Changing a nanobody against a STAS domain protein

The target is a STAS domain-containing protein from an unclassified Nonomuraea.

Target sequence: MQLSVRLVPVGDTTLVIALAGELDPTTGPVLAAFLDPLPHSRVKYVVVAAGDLWFCDLNGLHQLAATHQAMQAKGGHLAVAEARPPLCRLIELMTEHARTAIPVFATMPDALADTDVEIYEATTPIRPVPRHLPRLRGARFPRTARKSHDR

Starting nanobody, numbered sequentially rather than by an antibody scheme: QVQLVESGGGLVQAGGSLRLSCAASGLTISLYNMGWFRQAPGKEREFVAAISYNGKIDYADSVKGRFTISRDNSKNTQYLQMNSLKPEDTAVYYCAATIIYGLRRPENYRYWGQGTQVTVSS

In silico complex, binder last:
């Protein structure tokens, strides 16, 4: 299995990187090509959607950690969302070994709420989100808004 | 092997205070999100308080202003200071740890202590 990388810009300074497949020594250079420009870009927040990432080695995780440190230098961060249990355990091992932590979120909405992206919650009645809306950009949605912004 | 061990529970009169401790081994608490949950008989486990690895603190509305979460990284121990206790605070209190954000949800926590009983009499 190879690595699929999809980039979804969200708002002005947030980038979603959806990873699917295997992050290993043969696919690591593919990911590096997308990560290496980020320190010198306007991106401050990276959210790695990892729900379909079946394998990740420690070197791949160190690539993400290096990007996290670069985002922190800009006042942002890199977060991992929807990581499968083996990846969560690998992140714990890196955290203890390297004495540093990467934010991990159970869901994409939670991860995006910790960025500069505006999050809407539907009230009653539930309004359908257009199926082609690629993210949580909320410029045109009504604010129901109480708790998504209070964190 | 990760262990979280709660202590400091007991019987106290309404209006009283207790301090719970959670000593951790096998993980470094300053690198984890740490939480306190409680469960009364017949009820679901509910969120009480949490401190994220970067120091952000959150409290359930029912305990805010009365309870204070803290940690001592040199002792690898977190604390819950519980003041102005009410009979409604009677429960088993659990310490929990996770690397996952979403600190109010018990399903996000991987490590749990065995719990310590707190009983508040009228």
């Amino acid at each position: 299995m190879q690595l699929s990388v999809r980039l979804v810009p969200v708002g002005d300074t947030t980038l979603v990187i959806a990873l699917a497949g295997e992050l290993d020594p043969t696919t690591g250079p593919v990911l590096a090509a997308f990560l290496d420009p980020l320190p010198h870009s306007r991106v401050k927040y990276v959210v790695v959607a990892a729900g379909d990432l079946w394998f990740c080695d420690l070197n791949g995780l160190h690539q993400l950690a290096a990007t996290h440190q670069a985002m922190q230098a800009k006042g942002g961060h890199l977060a991992v969302a929807e990581a499968r249990p083996p990846l969560c355990r690998l992140i714990e091992l890196m955290t203890e070994h390297a004495r540093t932590a990467i934010p991990v979120f159970a869901t994409m909405p939670d991860a995006l709420a910790d960025t500069d992206v505006e999050i809407y919650e539907a009230t009653t009645p539930i309004r359908p989100v257009p199926r082609h809306l690629p993210r949580l950009r909320g410029a045109r949605f009504p604010r129901t808004a109480r708790k998504s912004h209070d964190r | 092997q990760v262990q979280l061990v709660e202590s400091g529970g007991g019987l106290v009169q309404a209006g009283g205070s207790l301090r719970l401790s959670c000593a951790a081994s096998g993980l470094t608490i300053s690198l984890y999100n740490m939480g306190w949950f409680r469960q009364a008989p017949g009820k679901e486990r509910e969120f009480v308080a949490a401190i994220s690895y970067n120091g952000k603190i959150d409290y359930a509305d029912s305990v805010k202003g009365r309870f204070t979460i803290s940690r001592d990284n040199s002792k690898n121990t977190q604390y819950l200071q519980m003041n102005s206790l009410k009979p409604e605070d009677t429960a088993v209190y659990y310490c929990a740890a996770t690397i996952i954000y979403g600190l109010r949800r018990p399903e996000n926590y991987r490590y749990w202590g065995q719990g310590t009983q707190v009983t508040v009499s009228s």

All structures and outcomes here are computed predictions, not measurements, and real binding may differ.

Is the I100A variant predicted to be a stronger binder than the starting design? No, far weaker. The binder's I100, in CDR3, rests against the target's F105 and A106. With alanine there, the nanobody cannot be placed reliably on the target, so there are no new contacts to compare. A lone methyl group is probably too small to cover this hydrophobic patch. The starting sequence remains the working design.

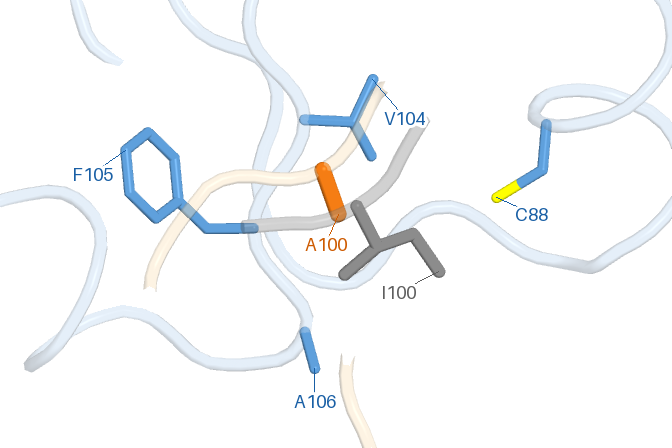
I100A with target residues C88, V104, F105 and A106; in the close-ups, the old side chain is gray, the new one orange and the target's residues blue. Throughout, dashed lines are the polar contacts of just the one model drawn; the discussion ignores those that don't recur across predictions.

Can you tell me if T28I is expected to compromise binding? Yes, predicted binding is compromised. In CDR1, the binder's T28 hydrogen bonds to the target's E96 and R99, and its backbone makes a further bond to E96. Isoleucine only grazes these two residues. It has no hydroxyl, which likely makes it a poor partner for their charged groups, and the working design keeps threonine.

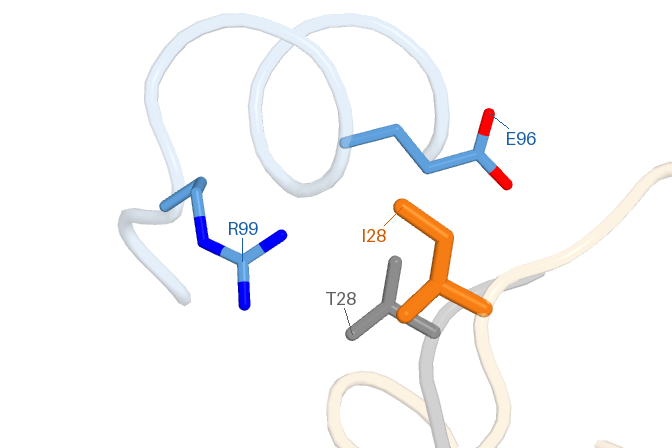
T28I with target residues E96 and R99.

What's the predicted effect of Y32E on binding to the target? Negative, and strongly so. The binder's Y32, also in CDR1, lies against the target's E92, whereas the glutamate variant yields no dependable model of the complex. Removing the ring and bringing a negative charge toward an acidic stretch of helix could both contribute. The change is dropped.

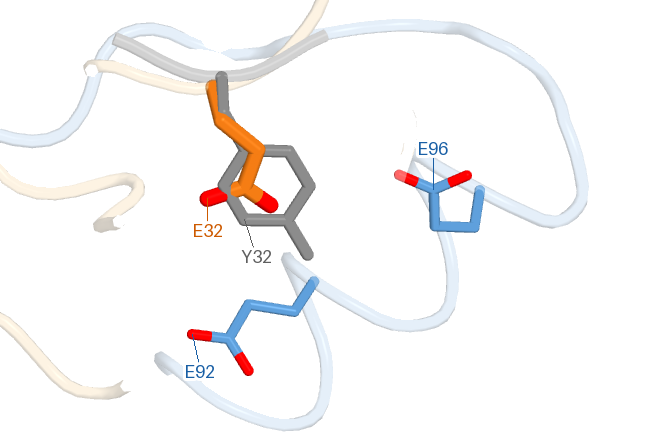
Y32E with target residues E92 and E96.

Is the I99V variant modelled as a stronger binder than the working design? No, weaker. The binder's I99, in CDR3, nestles against the target's C88, I91, E92 and V104. Valine, one carbon smaller, reaches only E92, and the binder's Y101 also loses touch with the target's P103. The shorter side chain seems to underfill the site, so isoleucine stays.

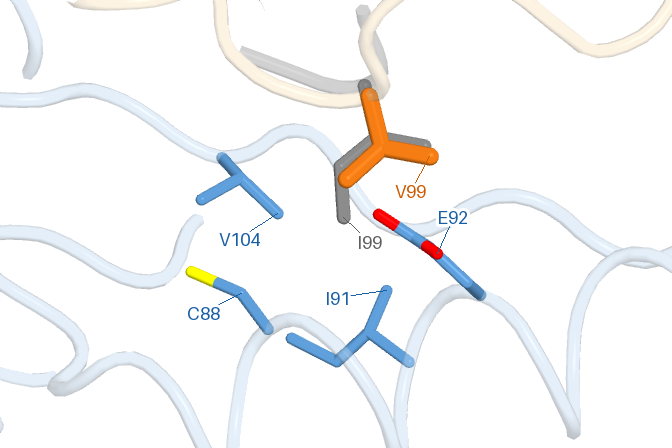
I99V with target residues C88, I91, E92 and V104.

Does Y101G compromise predicted binding? It doesn't; it strengthens it. The binder's Y101, in CDR3, leans on the target's P103 and F105 and forms a backbone-to-backbone hydrogen bond with V104. Glycine gives up the packing but keeps that bond, and the binder's Y32 gains a hydrogen bond to the target's E92. The backbone may be what matters here, with glycine letting the loops settle more comfortably. Y101G enters the working design.

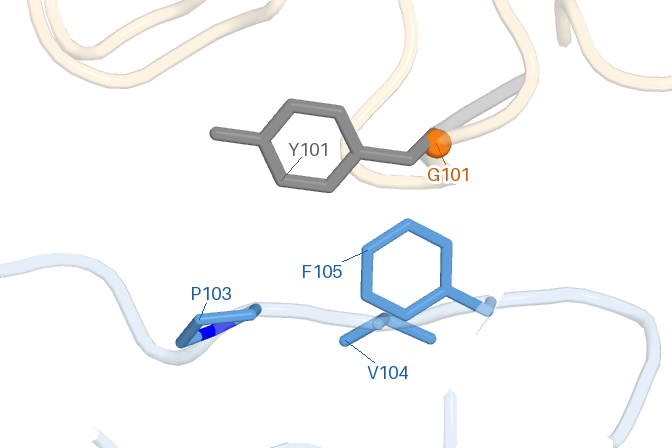
Y101G with target residues P103, V104 and F105.

What's the computed effect of R110Q on binding? Neutral. The binder's R110, late in CDR3, forms a salt bridge with the target's E92 but also lies against the target's R89, another positive residue. Glutamine makes just a hydrogen bond to E92. Relief from the repulsion may roughly offset the lost salt bridge and packing. The working design retains arginine.

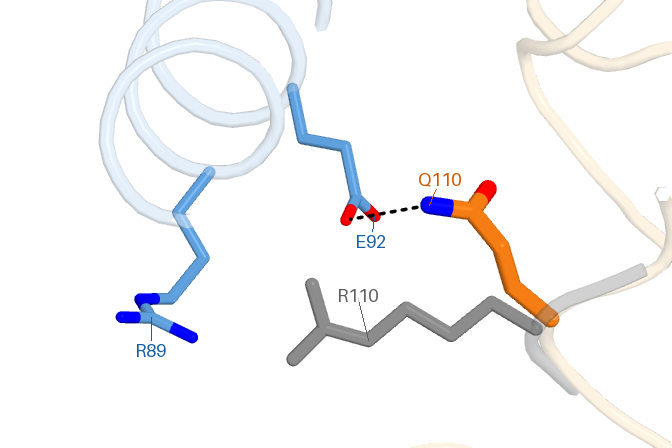
R110Q with target residues R89 and E92.

Is the L31I variant expected to bind more strongly than the working design? No, more weakly. At this stage the binder's L31, in CDR1, touches the target's T95, E96 and R99. Isoleucine keeps the first two and loses R99. The two side chains are equal in size but branch at different carbons, which suggests that shape matters here. Leucine is kept.

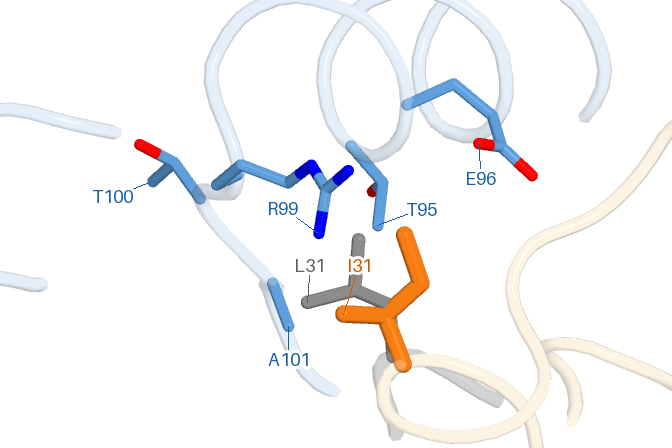
L31I with target residues T95, E96, R99, T100 and A101.

Can you tell me if I99V compromises modelled binding now that the binder carries G101? Yes, it does. In this background the binder's I99 meets the target's I91 and E92, while valine again meets only E92. The hydrogen bond from the binder's Y32 to E92 disappears as well. A similar result in two backgrounds supports the idea that valine is too short, and the change is set aside.

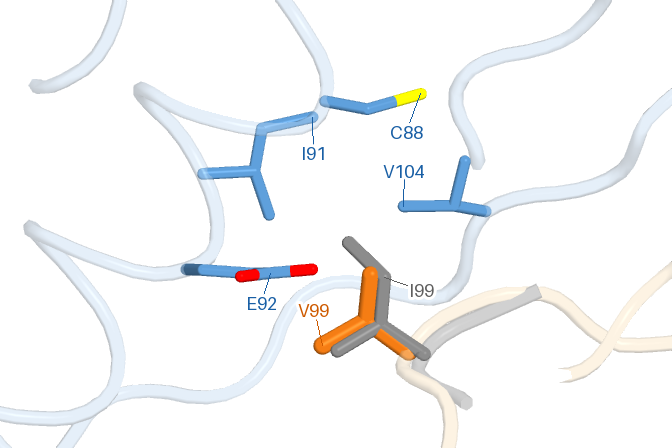
I99V with target residues C88, I91, E92 and V104.

What's the expected effect of I29V on binding? Positive. Neither isoleucine nor valine at this CDR1 position makes a lasting contact with the target, so the contacts don't explain the gain. An indirect effect on the shape of the loop is possible. I29V joins Y101G in the working design.

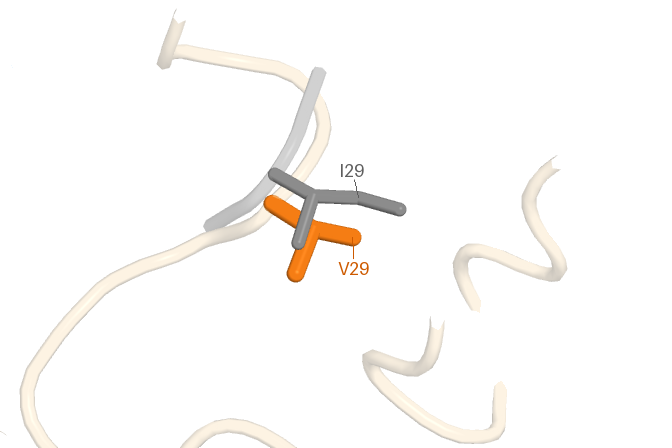
I29V, with no target residue near enough to be drawn.

Is the I99L variant a stronger predicted binder than the working design? No, weaker. The binder's I99 now sits against the target's C88, I91 and E92, and leucine holds on to E92 alone. The binder's Y53, in CDR2, picks up a contact with the target's P103, apparently too little to compensate. Since leucine is as large as isoleucine, the site seems to need a particular branching as well as bulk. Isoleucine remains.

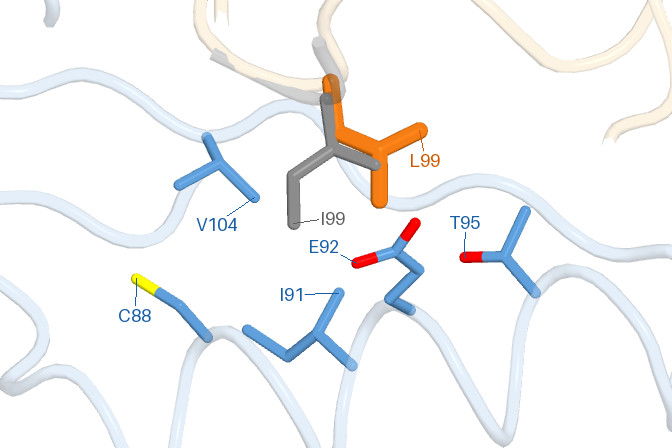
I99L with target residues C88, I91, E92, T95 and V104.

Is Y32W expected to compromise binding? It isn't; predicted binding is stronger. The binder's Y32 hydrogen bonds to the target's E92 and lies against both E92 and E96. Tryptophan still rests on E92 but makes its hydrogen bond to E96, one helical turn along. A broad ring with an NH donor plausibly suits this pair of glutamates, consistent with the poor showing of Y32E. Y32W is carried forward with I29V and Y101G.

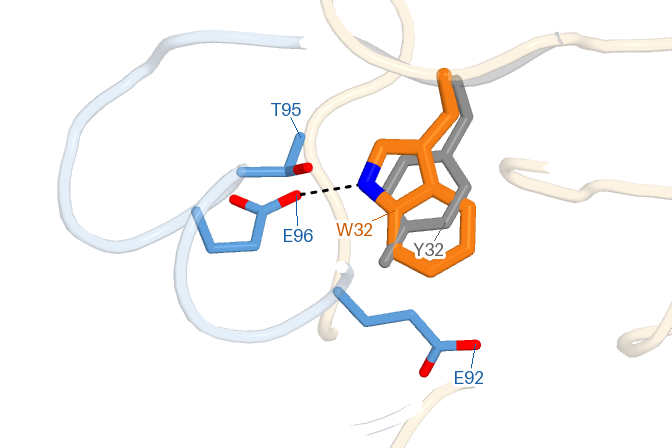
Y32W with target residues E92, T95 and E96.

What's the modelled effect of R110L on binding? Negative. The binder's arginine has a salt bridge to the target's E92 and contact with R89, while leucine merely brushes E92. Glutamine also removes the positive charge, yet it keeps a hydrogen bond and is tolerated, so a polar link to E92 appears to be what counts. The working design keeps R110.

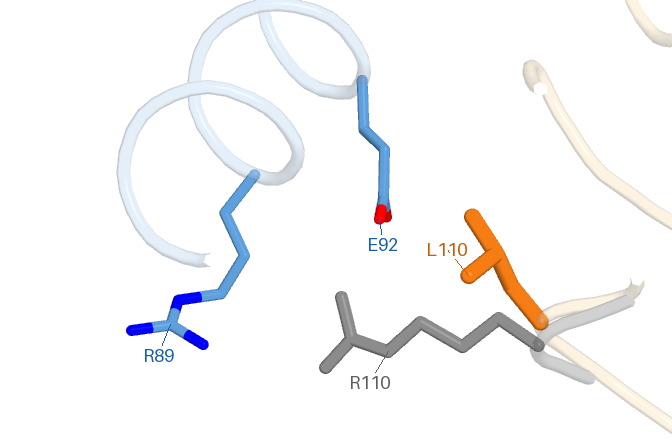
R110L with target residues R89 and E92.

Is the Y111D variant computed to be a stronger binder than the working design? No, weaker. The binder's Y111, at the end of CDR3, presses against the target's E92 and hydrogen bonds to it. Aspartate finds no stable contact, and the binder's R110 loses its packing against the target's R89. A short, negative side chain is probably a poor match for a glutamate, and tyrosine stays.

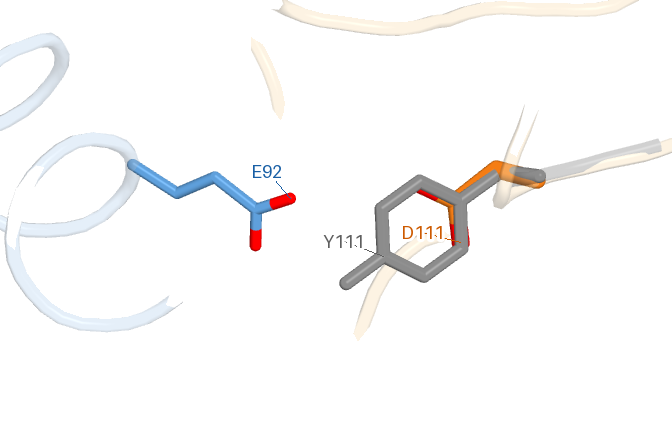
Y111D with target residue E92.

Can you tell me if L31H compromises predicted binding? Yes, it does. The binder's L31 now lies against the target's T95 and R99. Histidine keeps contact with R99 and hydrogen bonds to the backbone of T95. Elsewhere, though, the binder's T28 loses its hydrogen bond to R99, and its I100 and Y111 lose packing against the target's A106 and E92, respectively. These scattered losses may outweigh the new bond, and the change is not adopted.

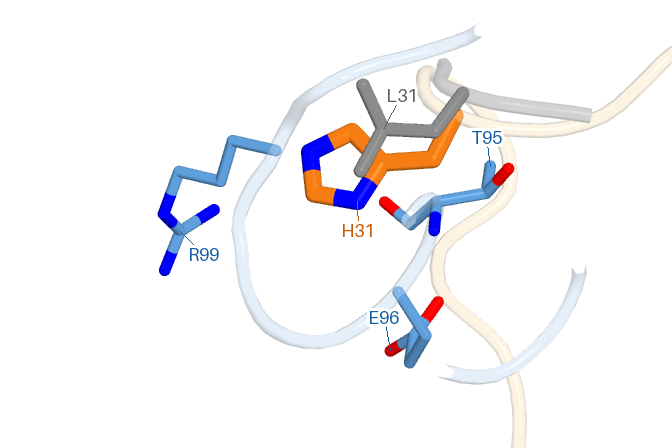
L31H with target residues T95, E96 and R99.

What's the predicted effect of L31N on binding? Negative. Where the binder's leucine fits against the target's T95 and R99, asparagine only skims T95, E96 and R99. As with histidine, the binder's T28 loses its bond to R99 and its Y111 loses packing against the target's E92. Leucine's nonpolar surface seems to matter along with its shape, so it stays.

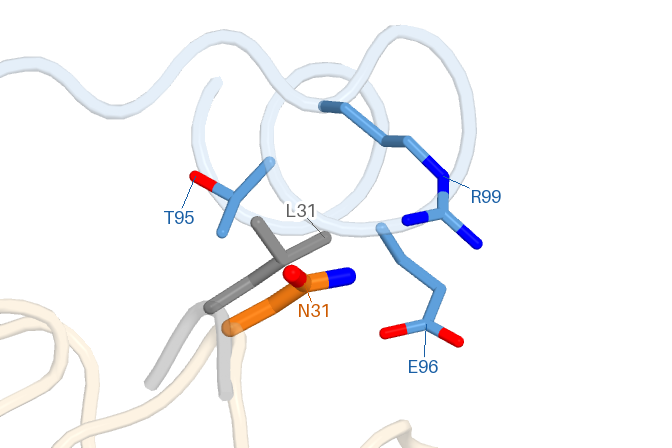
L31N with target residues T95, E96 and R99.

Which design comes out best overall? It is the one carrying I29V, Y32W and Y101G. Its interface is modelled with confidence, and it is predicted to bind far better than the starting nanobody.

Final sequence: QVQLVESGGGLVQAGGSLRLSCAASGLTVSLWNMGWFRQAPGKEREFVAAISYNGKIDYADSVKGRFTISRDNSKNTQYLQMNSLKPEDTAVYYCAATIIGGLRRPENYRYWGQGTQVTVSS

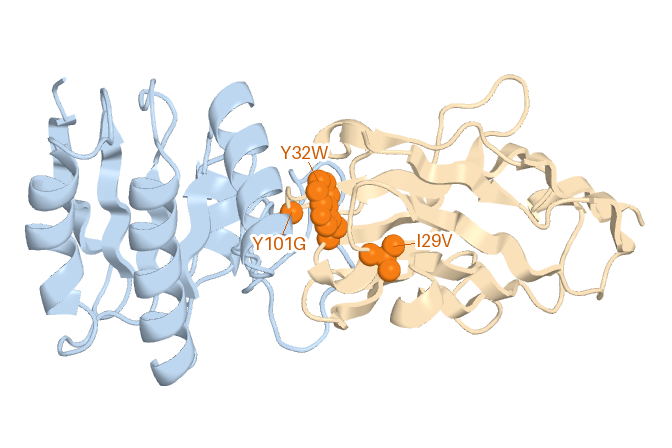
The whole final complex, with the target in pale blue, the binder in pale orange and the side chains that differ from the start as orange spheres.

What does this target want from a binder? Around the target's E92, E96 and R99, the predictions favor hydrogen bond donors and close packing. On the binder, that means threonine at 28, leucine at 31, an aromatic donor at 32 (tryptophan over tyrosine), arginine or glutamine at 110, and tyrosine at 111. They also favor isoleucine at binder position 99, against the target's C88 and I91, and at 100, against its F105 and A106.

At binder position 101, glycine is enough to keep the backbone bond to the target's V104, and valine is favored at 29 without any steady contact. The binder's Y53 touches the target's A101 and P103, and its R105 forms a salt bridge with the target's D110, though no trial tests either.

The predictions argue against acidic side chains at binder positions 32 and 111, nonpolar replacements at 28 and 110, and smaller side chains at 99 and 100. They also disfavor polar residues at 31, and even swapping leucine and isoleucine at 31 or 99.